Q: What surface of the target does the binder cover?

A: The target is the ribonuclease VapC from an Omnitrophica bacterium. The binder covers a largely helical face and the edge of a neighbouring strand. All structures and changes in binding described here are computed, not measured.

Q: The target sequence is: MIVLDTHVLIWLALIPGNLSKTASARISEESLAISAIAFLEIGHLLRKGRLKISATLTEFVNSLIETYEIEVIPLTPEIVEISIALLPEVNADPADRIIAASAIYLNAPLVTKDKNLRKAKIVSTVW

The starting design, a 64-residue minibinder, is: QIPVSLLDDAEAERVARRLFRLLDEITTASGSPLDVGTEEGFERFLPFFLEFVRKRRERREALQ

Backbone model:
């Protein structure tokens, strides 16, 4: 099992050239998971005009999840507790901490391009 | 929903086309838009999607 960050989910769907060869190979070989908080991040990108889609948020997200057979990880108290414990070392916004905490909770690597997460060694990462 | 591992190539291409039509534009952190809604974009996407489907099909078959 591997956990995707929000941007990897978007690139996986539509811009696979942005994925590293290592990330692409692991995504094809592994069971995939995404934190439910990533849907809030997608909504934020839509509101800011950073992402434009020809469907509703619900249609877009459900199509990606169904097509790529992605498990949705709920926001649980255990994951929130881990996310708080990442401070102050991982001073990312709350959504990024929840995504990293979800990967830690599952004992699974996080697929991310984020250099700070990849260097921090707090979570196992794939890029 | 039909599992991706059960799609043939023609079915997988139709699924890829439907998915690809959902995204019009994404803007990078630098503020530059990426051109994602083009036929050239689909020609780059389709081989990736077919490879994903093929890997999932191979995994399913190996478990039989």
């Amino acid at each position: 099992m591997i956990v995707l960050d929000t941007h990897v989910l978007i690139w996986l769907a539509l811009i696979p050239g942005n994925l590293s060869k290592t990330a692409s190979a692991r995504i094809s070989e592994e069971s995939l998971a995404i934190s439910a908080i990533a849907f809030l991040e997608i909504g934020h990108l839509l509101r800011k005009g950073r992402l434009k889609i020809s469907a509703t948020l619900t249609e877009f997200v459900n199509s990606l999840i169904e097509t790529y057979e992605i498990e949705v990880i709920p926001l649980t108290p255990e994951i929130v507790e881990i996310s708080i414990a990442l401070l102050p070392e991982v001073n990312a916004d709350p959504a990024d901490r929840i995504i990293a905490a979800s990967a830690i909770y599952l004992n699974a690597p996080l697929v991310t391009k984020d250099k700070n997460l990849r260097k921090a060694k707090i979570v196992s990462t794939v890029w | 929903q039909i599992p991706v591992s059960l799609l043939d190539d023609a079915e997988a291409e139709r699924v890829a086309r439907r998915l690809f039509r959902l995204l019009d534009e994404i803007t990078t952190a630098s503020g530059s838009p990426l051109d994602v809604g083009t036929e050239e974009g689909f020609e780059r996407f389709l081989p990736f999607f077919l490879e994903f489907v093929r890997k999932r099909r191979e995994r399913r078959e190996a478990l039989q």

How do they fit together?

A: The binder's first helix lies against target Phe60, Ser63 and Leu64. Its first strand pairs with the target backbone at Arg50 and Lys52, and its second helix runs from target Pro16 past Tyr68 to Ser28. Each trial changes binder residues in the template, the best design so far.

Q: The first trial changes phenylalanine 45 to alanine, lysine 55 to phenylalanine and arginine 59 to lysine. What happens?

A: The modelled interface deteriorates sharply, and the binder has no reliable placement. In the template's second helix, Phe45 covers target Ala13, Leu14 and Pro16, Lys55 meets Ser28, and Arg59 hydrogen-bonds to the Glu29 backbone. Alanine probably leaves that nonpolar patch bare, though any of the changes could contribute.

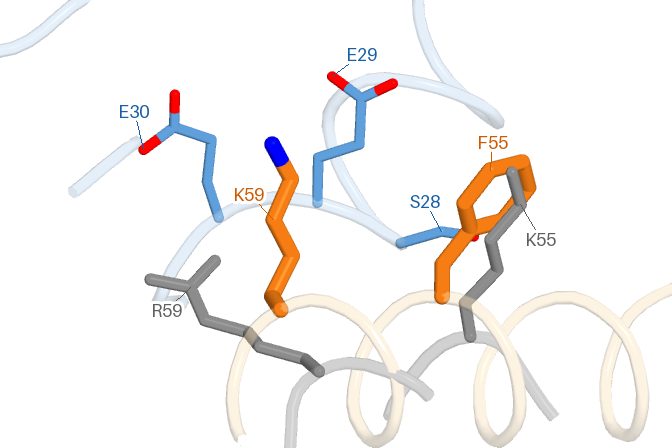
Arginine 59 to lysine and lysine 55 to phenylalanine near target Ser28, Glu29 and Glu30, with old side chains gray, new ones orange and target residues blue. Throughout, dashed lines are the polar contacts of just the one model drawn; the text counts only contacts that most of the models share.

Q: What about arginine 21 to proline with alanine 29 to valine?

A: This is predicted to weaken binding, and the pose becomes uncertain. The original residues only graze target Ser54 and Arg50, so lost contacts explain little. Proline, lacking a backbone NH, may disturb the first helix.

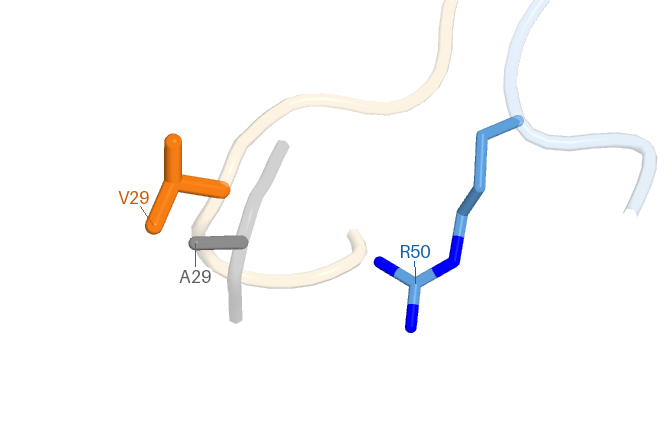
Alanine 29 to valine beside target Arg50.

Q: And leucine 22 to valine, glutamate 25 to aspartate and arginine 56 to methionine?

A: They are expected to reduce affinity greatly, with no dependable pose. Binder Leu22 rests on target Phe60, Glu25 forms a salt bridge with Lys52, and Arg56 hydrogen-bonds to the backbone of Ile27, Ser28 and Glu30. Valine and aspartate may fall short, and methionine cannot donate those bonds.

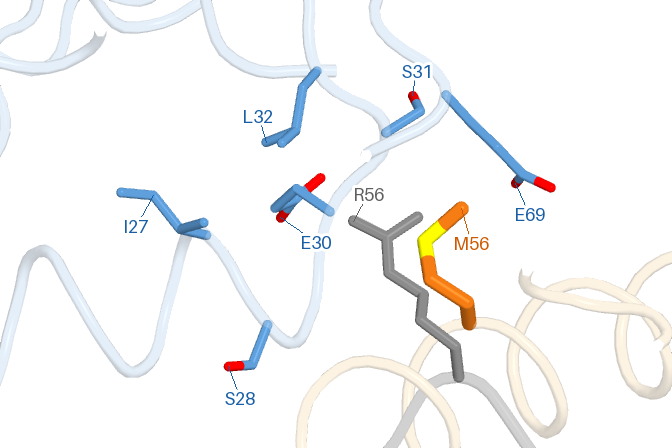
Arginine 56 to methionine near target Ile27, Ser28 and Glu30.

Q: How does valine 15 to alanine fare with phenylalanine 52 to tyrosine?

A: Binding is predicted to weaken substantially, and the model settles on no clear arrangement. Binder Val15 only brushes target Thr67, whereas Phe52 nestles among Ile27, Ser28 and Tyr68. An added hydroxyl may fit poorly there, or alanine may loosen the binder's own packing.

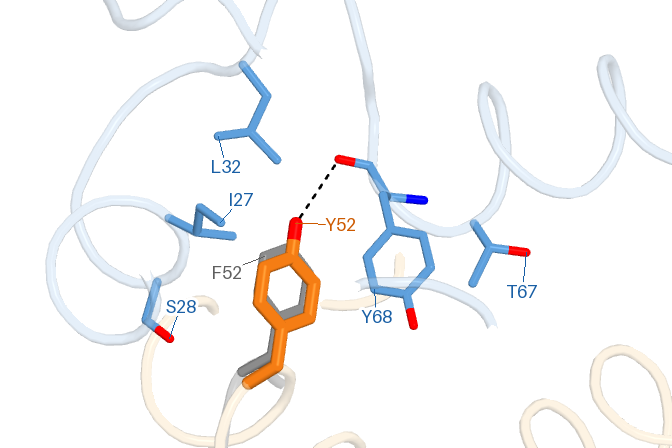
Phenylalanine 52 to tyrosine among target Ile27, Ser28 and Tyr68.

Q: Next come glutamine 1 to valine, phenylalanine 48 to methionine and lysine 55 to methionine.

A: The modelled interface deteriorates severely, leaving the placement unresolved. Binder Gln1 hardly reaches the target and Lys55 touches Ser28, but Phe48 spans target Leu12, Pro16, Leu19 and Tyr68. Replacing that broad ring with a flexible chain is a plausible cause.

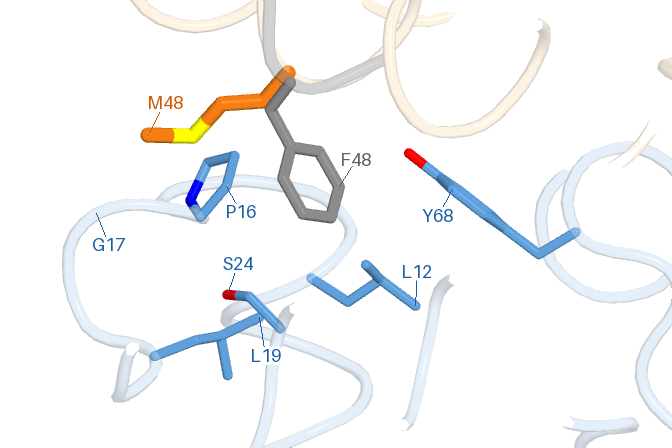
Phenylalanine 48 to methionine near target Leu12, Pro16, Leu19 and Tyr68.

Q: What of valine 4 to phenylalanine, leucine 22 to isoleucine and glutamate 25 to aspartate?

A: These are expected to reduce affinity markedly, and no trustworthy pose emerges. Binder Val4 lies against target Thr67 and Glu69, where a ring might crowd. Isoleucine's branching could shift position 22 on target Phe60, and aspartate shortens the reach toward Lys52. The starting design remains the template.

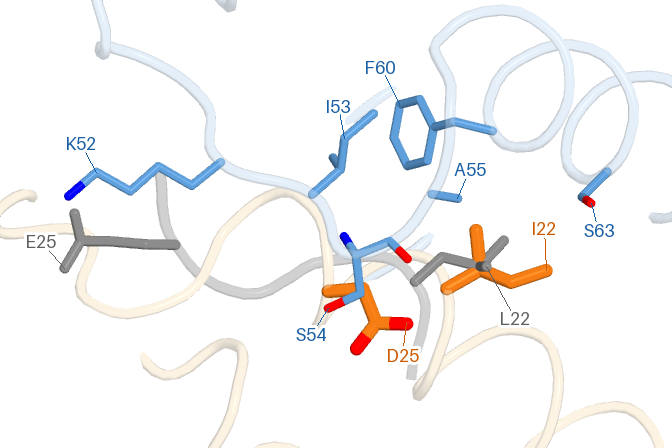
Leucine 22 to isoleucine and glutamate 25 to aspartate, laid onto the template's pose near target Lys52, Ser54 and Phe60.

Q: Now threonine 28 to aspartate, serine 30 to aspartate and phenylalanine 49 to tyrosine?

A: The modelled interface improves, and this becomes the template. Binder Tyr49 keeps phenylalanine's packing against target Thr67 and Tyr68 and adds a hydrogen bond to the Thr67 backbone. Asp28 retains the backbone bond to target Arg50, while position 30 still has no lasting contact. The hydroxyl is a likely contributor, but is not tested alone.

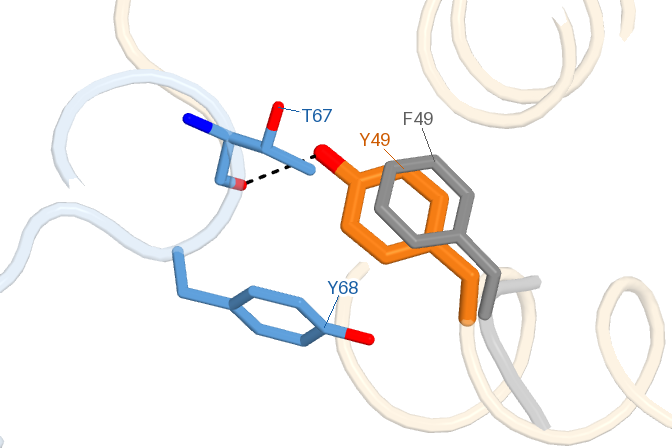
Phenylalanine 49 to tyrosine beside target Thr67 and Tyr68.

Q: What follows from threonine 27 to glutamate, leucine 34 to isoleucine and phenylalanine 45 to isoleucine?

A: Predicted binding is about the same, so the template stays. Binder Glu27 gains a salt bridge with target Arg50 but loses a backbone hydrogen bond to it. Ile34 still touches target Ile15, and Ile45 keeps Pro16 while giving up Ala13. Gains and losses may cancel.

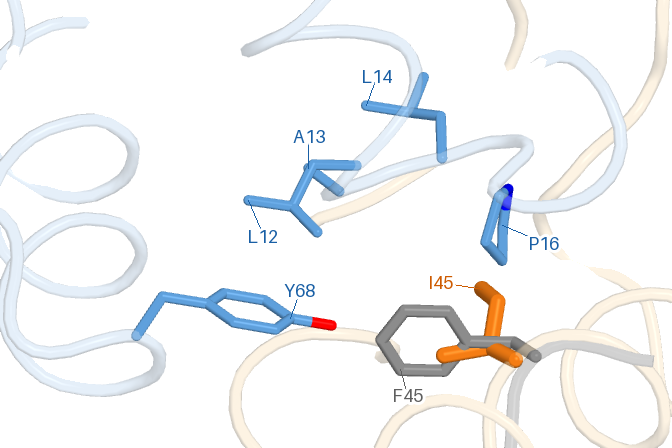
Phenylalanine 45 to isoleucine near target Ala13 and Pro16.

Q: And isoleucine 26 to tyrosine with proline 33 to methionine?

A: The pair is predicted to strengthen binding, and both are carried forward. In the binder's first strand, Ile26 touches target Leu14 and Leu51; the larger tyrosine also reaches Ile10, probably filling this nonpolar site better. Position 33 has no persistent target contact either way, though removing proline could help the binder's second strand.

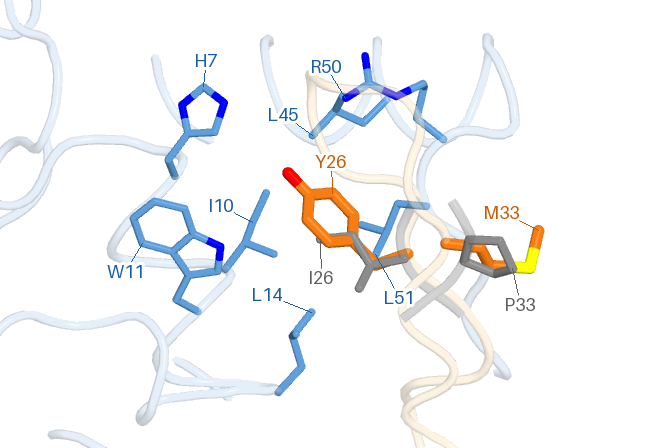
Isoleucine 26 to tyrosine and proline 33 to methionine, with target Ile10, Leu14 and Leu51.

Q: How about glutamate 25 to aspartate, phenylalanine 52 to leucine and arginine 56 to glutamine?

A: Expect them to reduce affinity steeply; the pose is unreliable. All the side chains shrink, which may compromise the salt bridge to target Lys52, the packing around Ile27, Leu32 and Tyr68, and the bonds to the Ile27 and Glu30 backbone.

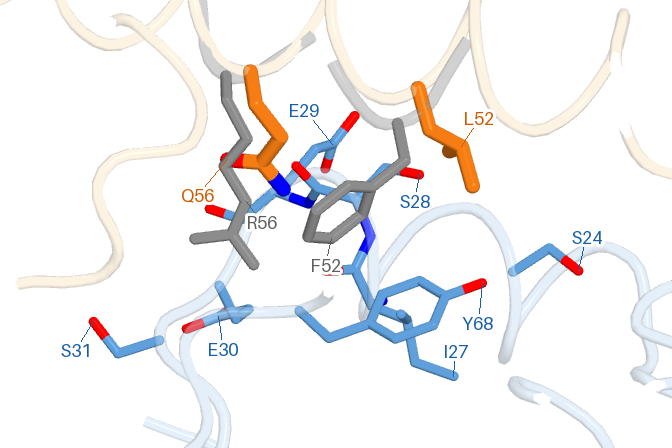
Phenylalanine 52 to leucine and arginine 56 to glutamine, laid onto the template's pose near target Ile27, Glu30 and Tyr68.

Q: Then leucine 19 to asparagine, glutamate 25 to leucine and tyrosine 49 to arginine?

A: The modelled interface deteriorates drastically, with no convincing placement. Binder Leu19 sits among target Ala13, Phe60 and Leu64, a greasy setting that probably suits asparagine poorly. Leucine cannot form a salt bridge with target Lys52, and arginine removes the ring lying against Tyr68.

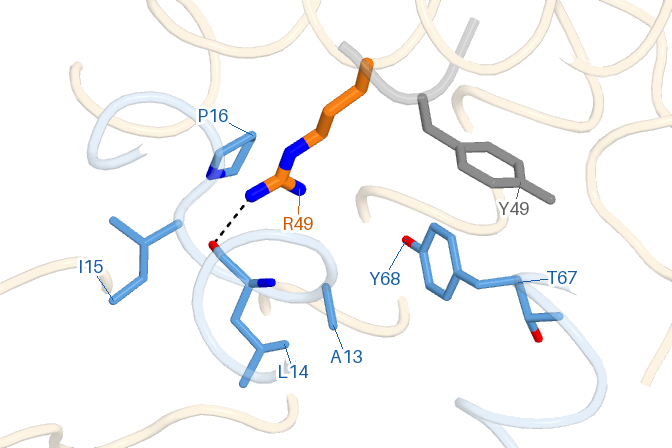
Tyrosine 49 to arginine near target Thr67 and Tyr68.

Q: What do leucine 23 to glutamate, tyrosine 49 to lysine and lysine 55 to glycine do?

A: They are predicted to weaken binding heavily, and the docking is uncertain. Binder Leu23 contacts target Ala13, Leu14 and Phe60, where burying a charge is likely costly. Lysine takes the ring away from target Tyr68, and glycine may destabilise the second helix.

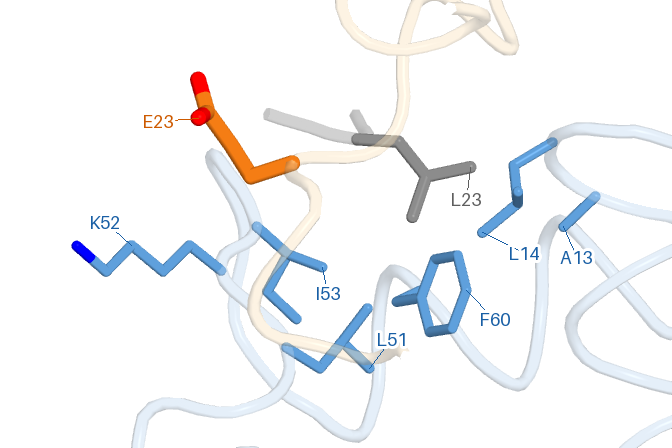
Leucine 23 to glutamate, laid onto the template's pose near target Ala13, Leu14 and Phe60.

Q: And leucine 22 to asparagine with phenylalanine 52 to tryptophan?

A: The modelled interface deteriorates greatly. Binder Asn22 keeps the backbone pairing with target Ser54 but leaves Phe60 for Ala55. Trp52 hydrogen-bonds to the target's Ile27 backbone yet loses Leu32, and binder Asp24 loses its bond to Ser54. New polar contacts apparently fail to repay these losses.

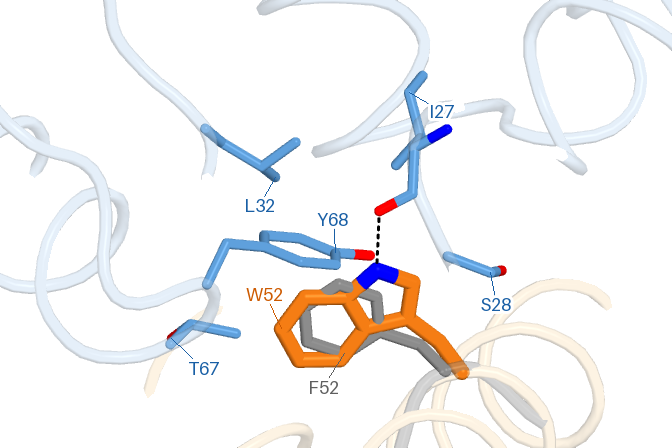
Phenylalanine 52 to tryptophan among target Ile27, Leu32 and Tyr68.

Q: What about aspartate 24 to asparagine, phenylalanine 45 to methionine and tyrosine 49 to leucine?

A: This set is expected to reduce affinity considerably. Binder Asn24 preserves aspartate's contacts with target Lys52, Ile53 and Ser54. Met45, however, loses target Ala13, Leu49 loses Thr67 altogether, and Phe48 slips off Tyr68. The harm seems to centre on the second helix's aromatic cluster.

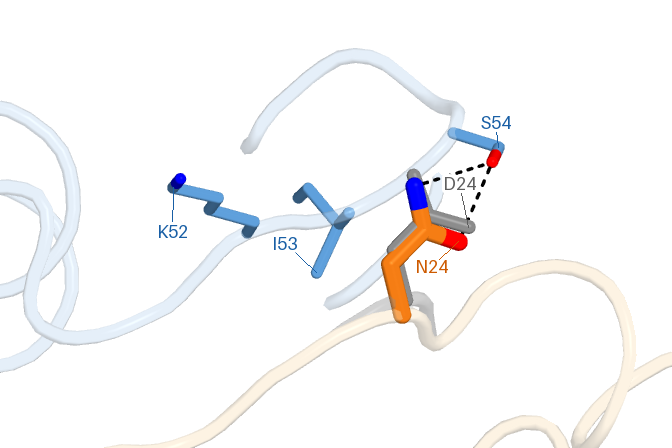
Aspartate 24 to asparagine beside target Lys52, Ile53 and Ser54.

Q: Next, valine 4 to glutamine, phenylalanine 48 to tyrosine and arginine 56 to phenylalanine?

A: Binding is predicted to weaken sharply, and no pose is well supported. Binder Val4 adjoins target Glu69, but the other changes look more suspect. Tyr48 brings a hydroxyl to the nonpolar patch at target Leu12 and Pro16, and Phe56 cannot reproduce arginine's hydrogen bonds.

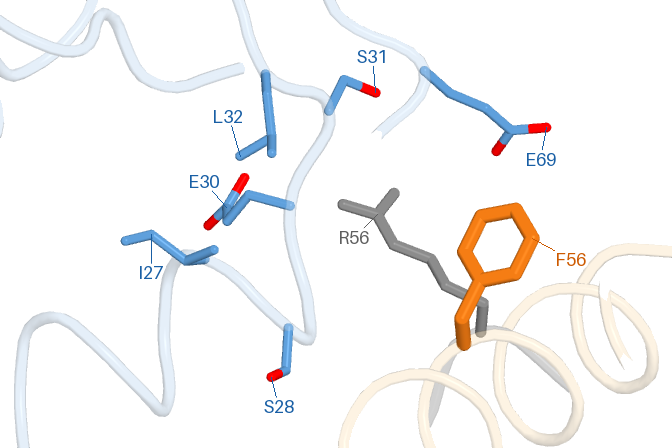
Arginine 56 to phenylalanine, laid onto the template's pose near target Ile27 and Glu30.

Q: How do arginine 21 to lysine, leucine 22 to methionine and tyrosine 49 to valine fare?

A: The modelled interface deteriorates by a wide margin. Binder Lys21 gains a backbone bond to target Ser54, and Met22 adds Ala55 and Ser63 to its Phe60 contact. But Val49 abandons target Thr67 and scarcely reaches Tyr68, and Asp24 loses its bond to Ser54. Those losses may outweigh the gains.

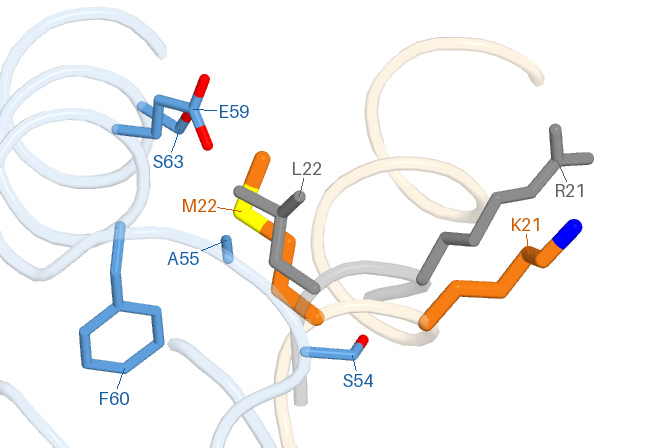
Leucine 22 to methionine and arginine 21 to lysine near target Ser54, Ala55 and Phe60.

Q: And glutamate 25 to methionine, phenylalanine 52 to isoleucine and lysine 55 to arginine?

A: They are expected to reduce affinity a great deal. Binder Met25 keeps the strand pairing but forfeits the salt bridge to target Lys52, and Ile52 loses Ile27 and Leu32. New salt bridges, from binder Arg55 to target Glu29 and Arg56 to Glu69, seem insufficient compensation. The template is unchanged.

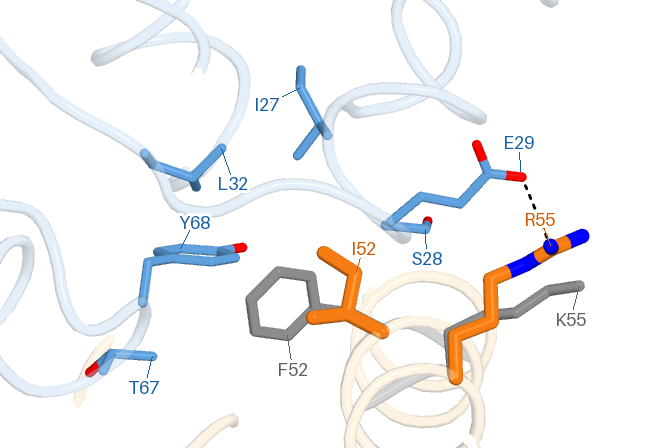
Phenylalanine 52 to isoleucine and lysine 55 to arginine near target Ile27, Glu29 and Leu32.

Q: What about leucine 19 to tyrosine, aspartate 28 to glutamate and alanine 29 to glutamine?

A: These are expected to enhance affinity, giving a new template. Binder Tyr19 retains leucine's packing and adds a hydrogen bond to the target's Ala13 backbone. The longer Glu28 reaches target His7, Trp11 and Asn18 with hydrogen bonds, and Gln29 settles against His7, which alanine only grazes. Binder Leu22 leaves target Phe60, so that contact appears dispensable here. The gain cannot be assigned to one change.

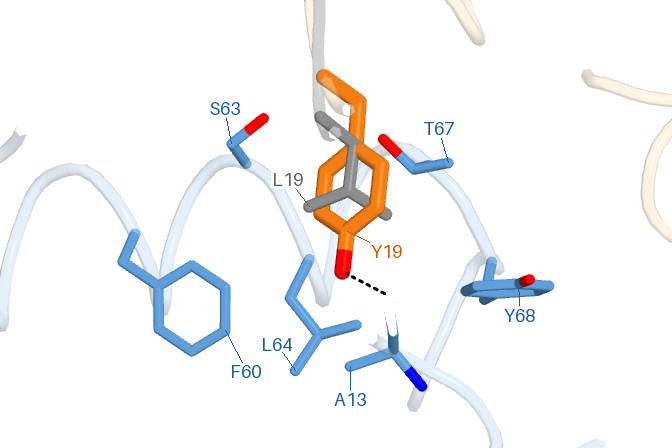
Leucine 19 to tyrosine among target Ala13, Phe60, Leu64 and Thr67.

Q: And tyrosine 19 to leucine, phenylalanine 20 to methionine and threonine 27 to glutamate?

A: The modelled interface deteriorates steeply and the pose is no longer credible, so the template stands. Leucine removes the hydroxyl that bonds to target Ala13, binder Phe20 only skims Leu14, and Thr27 pairs with Arg50. Since Leu19 and Glu27 both appear in an earlier viable design, the contacts do not explain so large a drop. Phe20 may support the binder's fold.

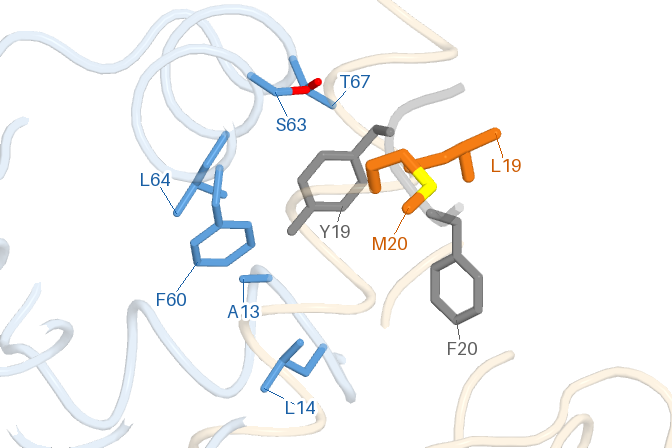
Tyrosine 19 to leucine and phenylalanine 20 to methionine, laid onto the template's pose near target Ala13, Leu14 and Phe60.

Q: Which design is best overall?

A: The current template, whose sequence is: QIPVSLLDDAEAERVARRYFRLLDEYTEQDGSMLDVGTEEGFERFLPFYLEFVRKRRERREALQ

It differs from the start by Tyr19, Tyr26, Glu28, Gln29, Asp30, Met33 and Tyr49. Together these are predicted to strengthen binding greatly, with a confidently modelled interface.

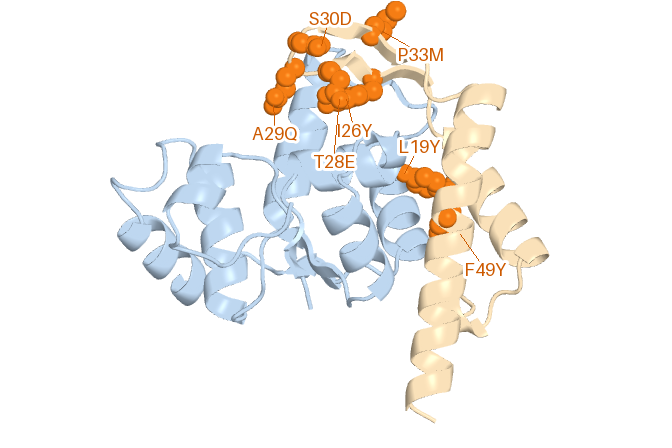
The final complex, with the target pale blue, the binder pale orange and side chains that differ from the start as orange spheres.

Q: What does this target want from a binder?

A: The predictions favor a strand paired with target Arg50 and Lys52, flanked by aromatic packing. Tyrosines at binder positions 19 and 49 combine packing with hydrogen bonds to the target backbone at Ala13 and Thr67, while Tyr26 covers target Ile10, Leu14 and Leu51. Binder positions 48 and 52 appear to prefer phenylalanine, 23 a nonpolar side chain and 45 a bulky nonpolar one. Long charged side chains serve at the edges: binder Glu25 for target Lys52, Glu28 for His7, Trp11 and Asn18, and Arg56 for the Ile27 and Glu30 backbone.

The predictions disfavor removing the rings at binder positions 48, 49 and 52, adding a hydroxyl at 48 or 52, putting small polar or charged residues at 19 or 23, and replacing Glu25 or Arg56. Because every trial combines changes, each preference is an inference.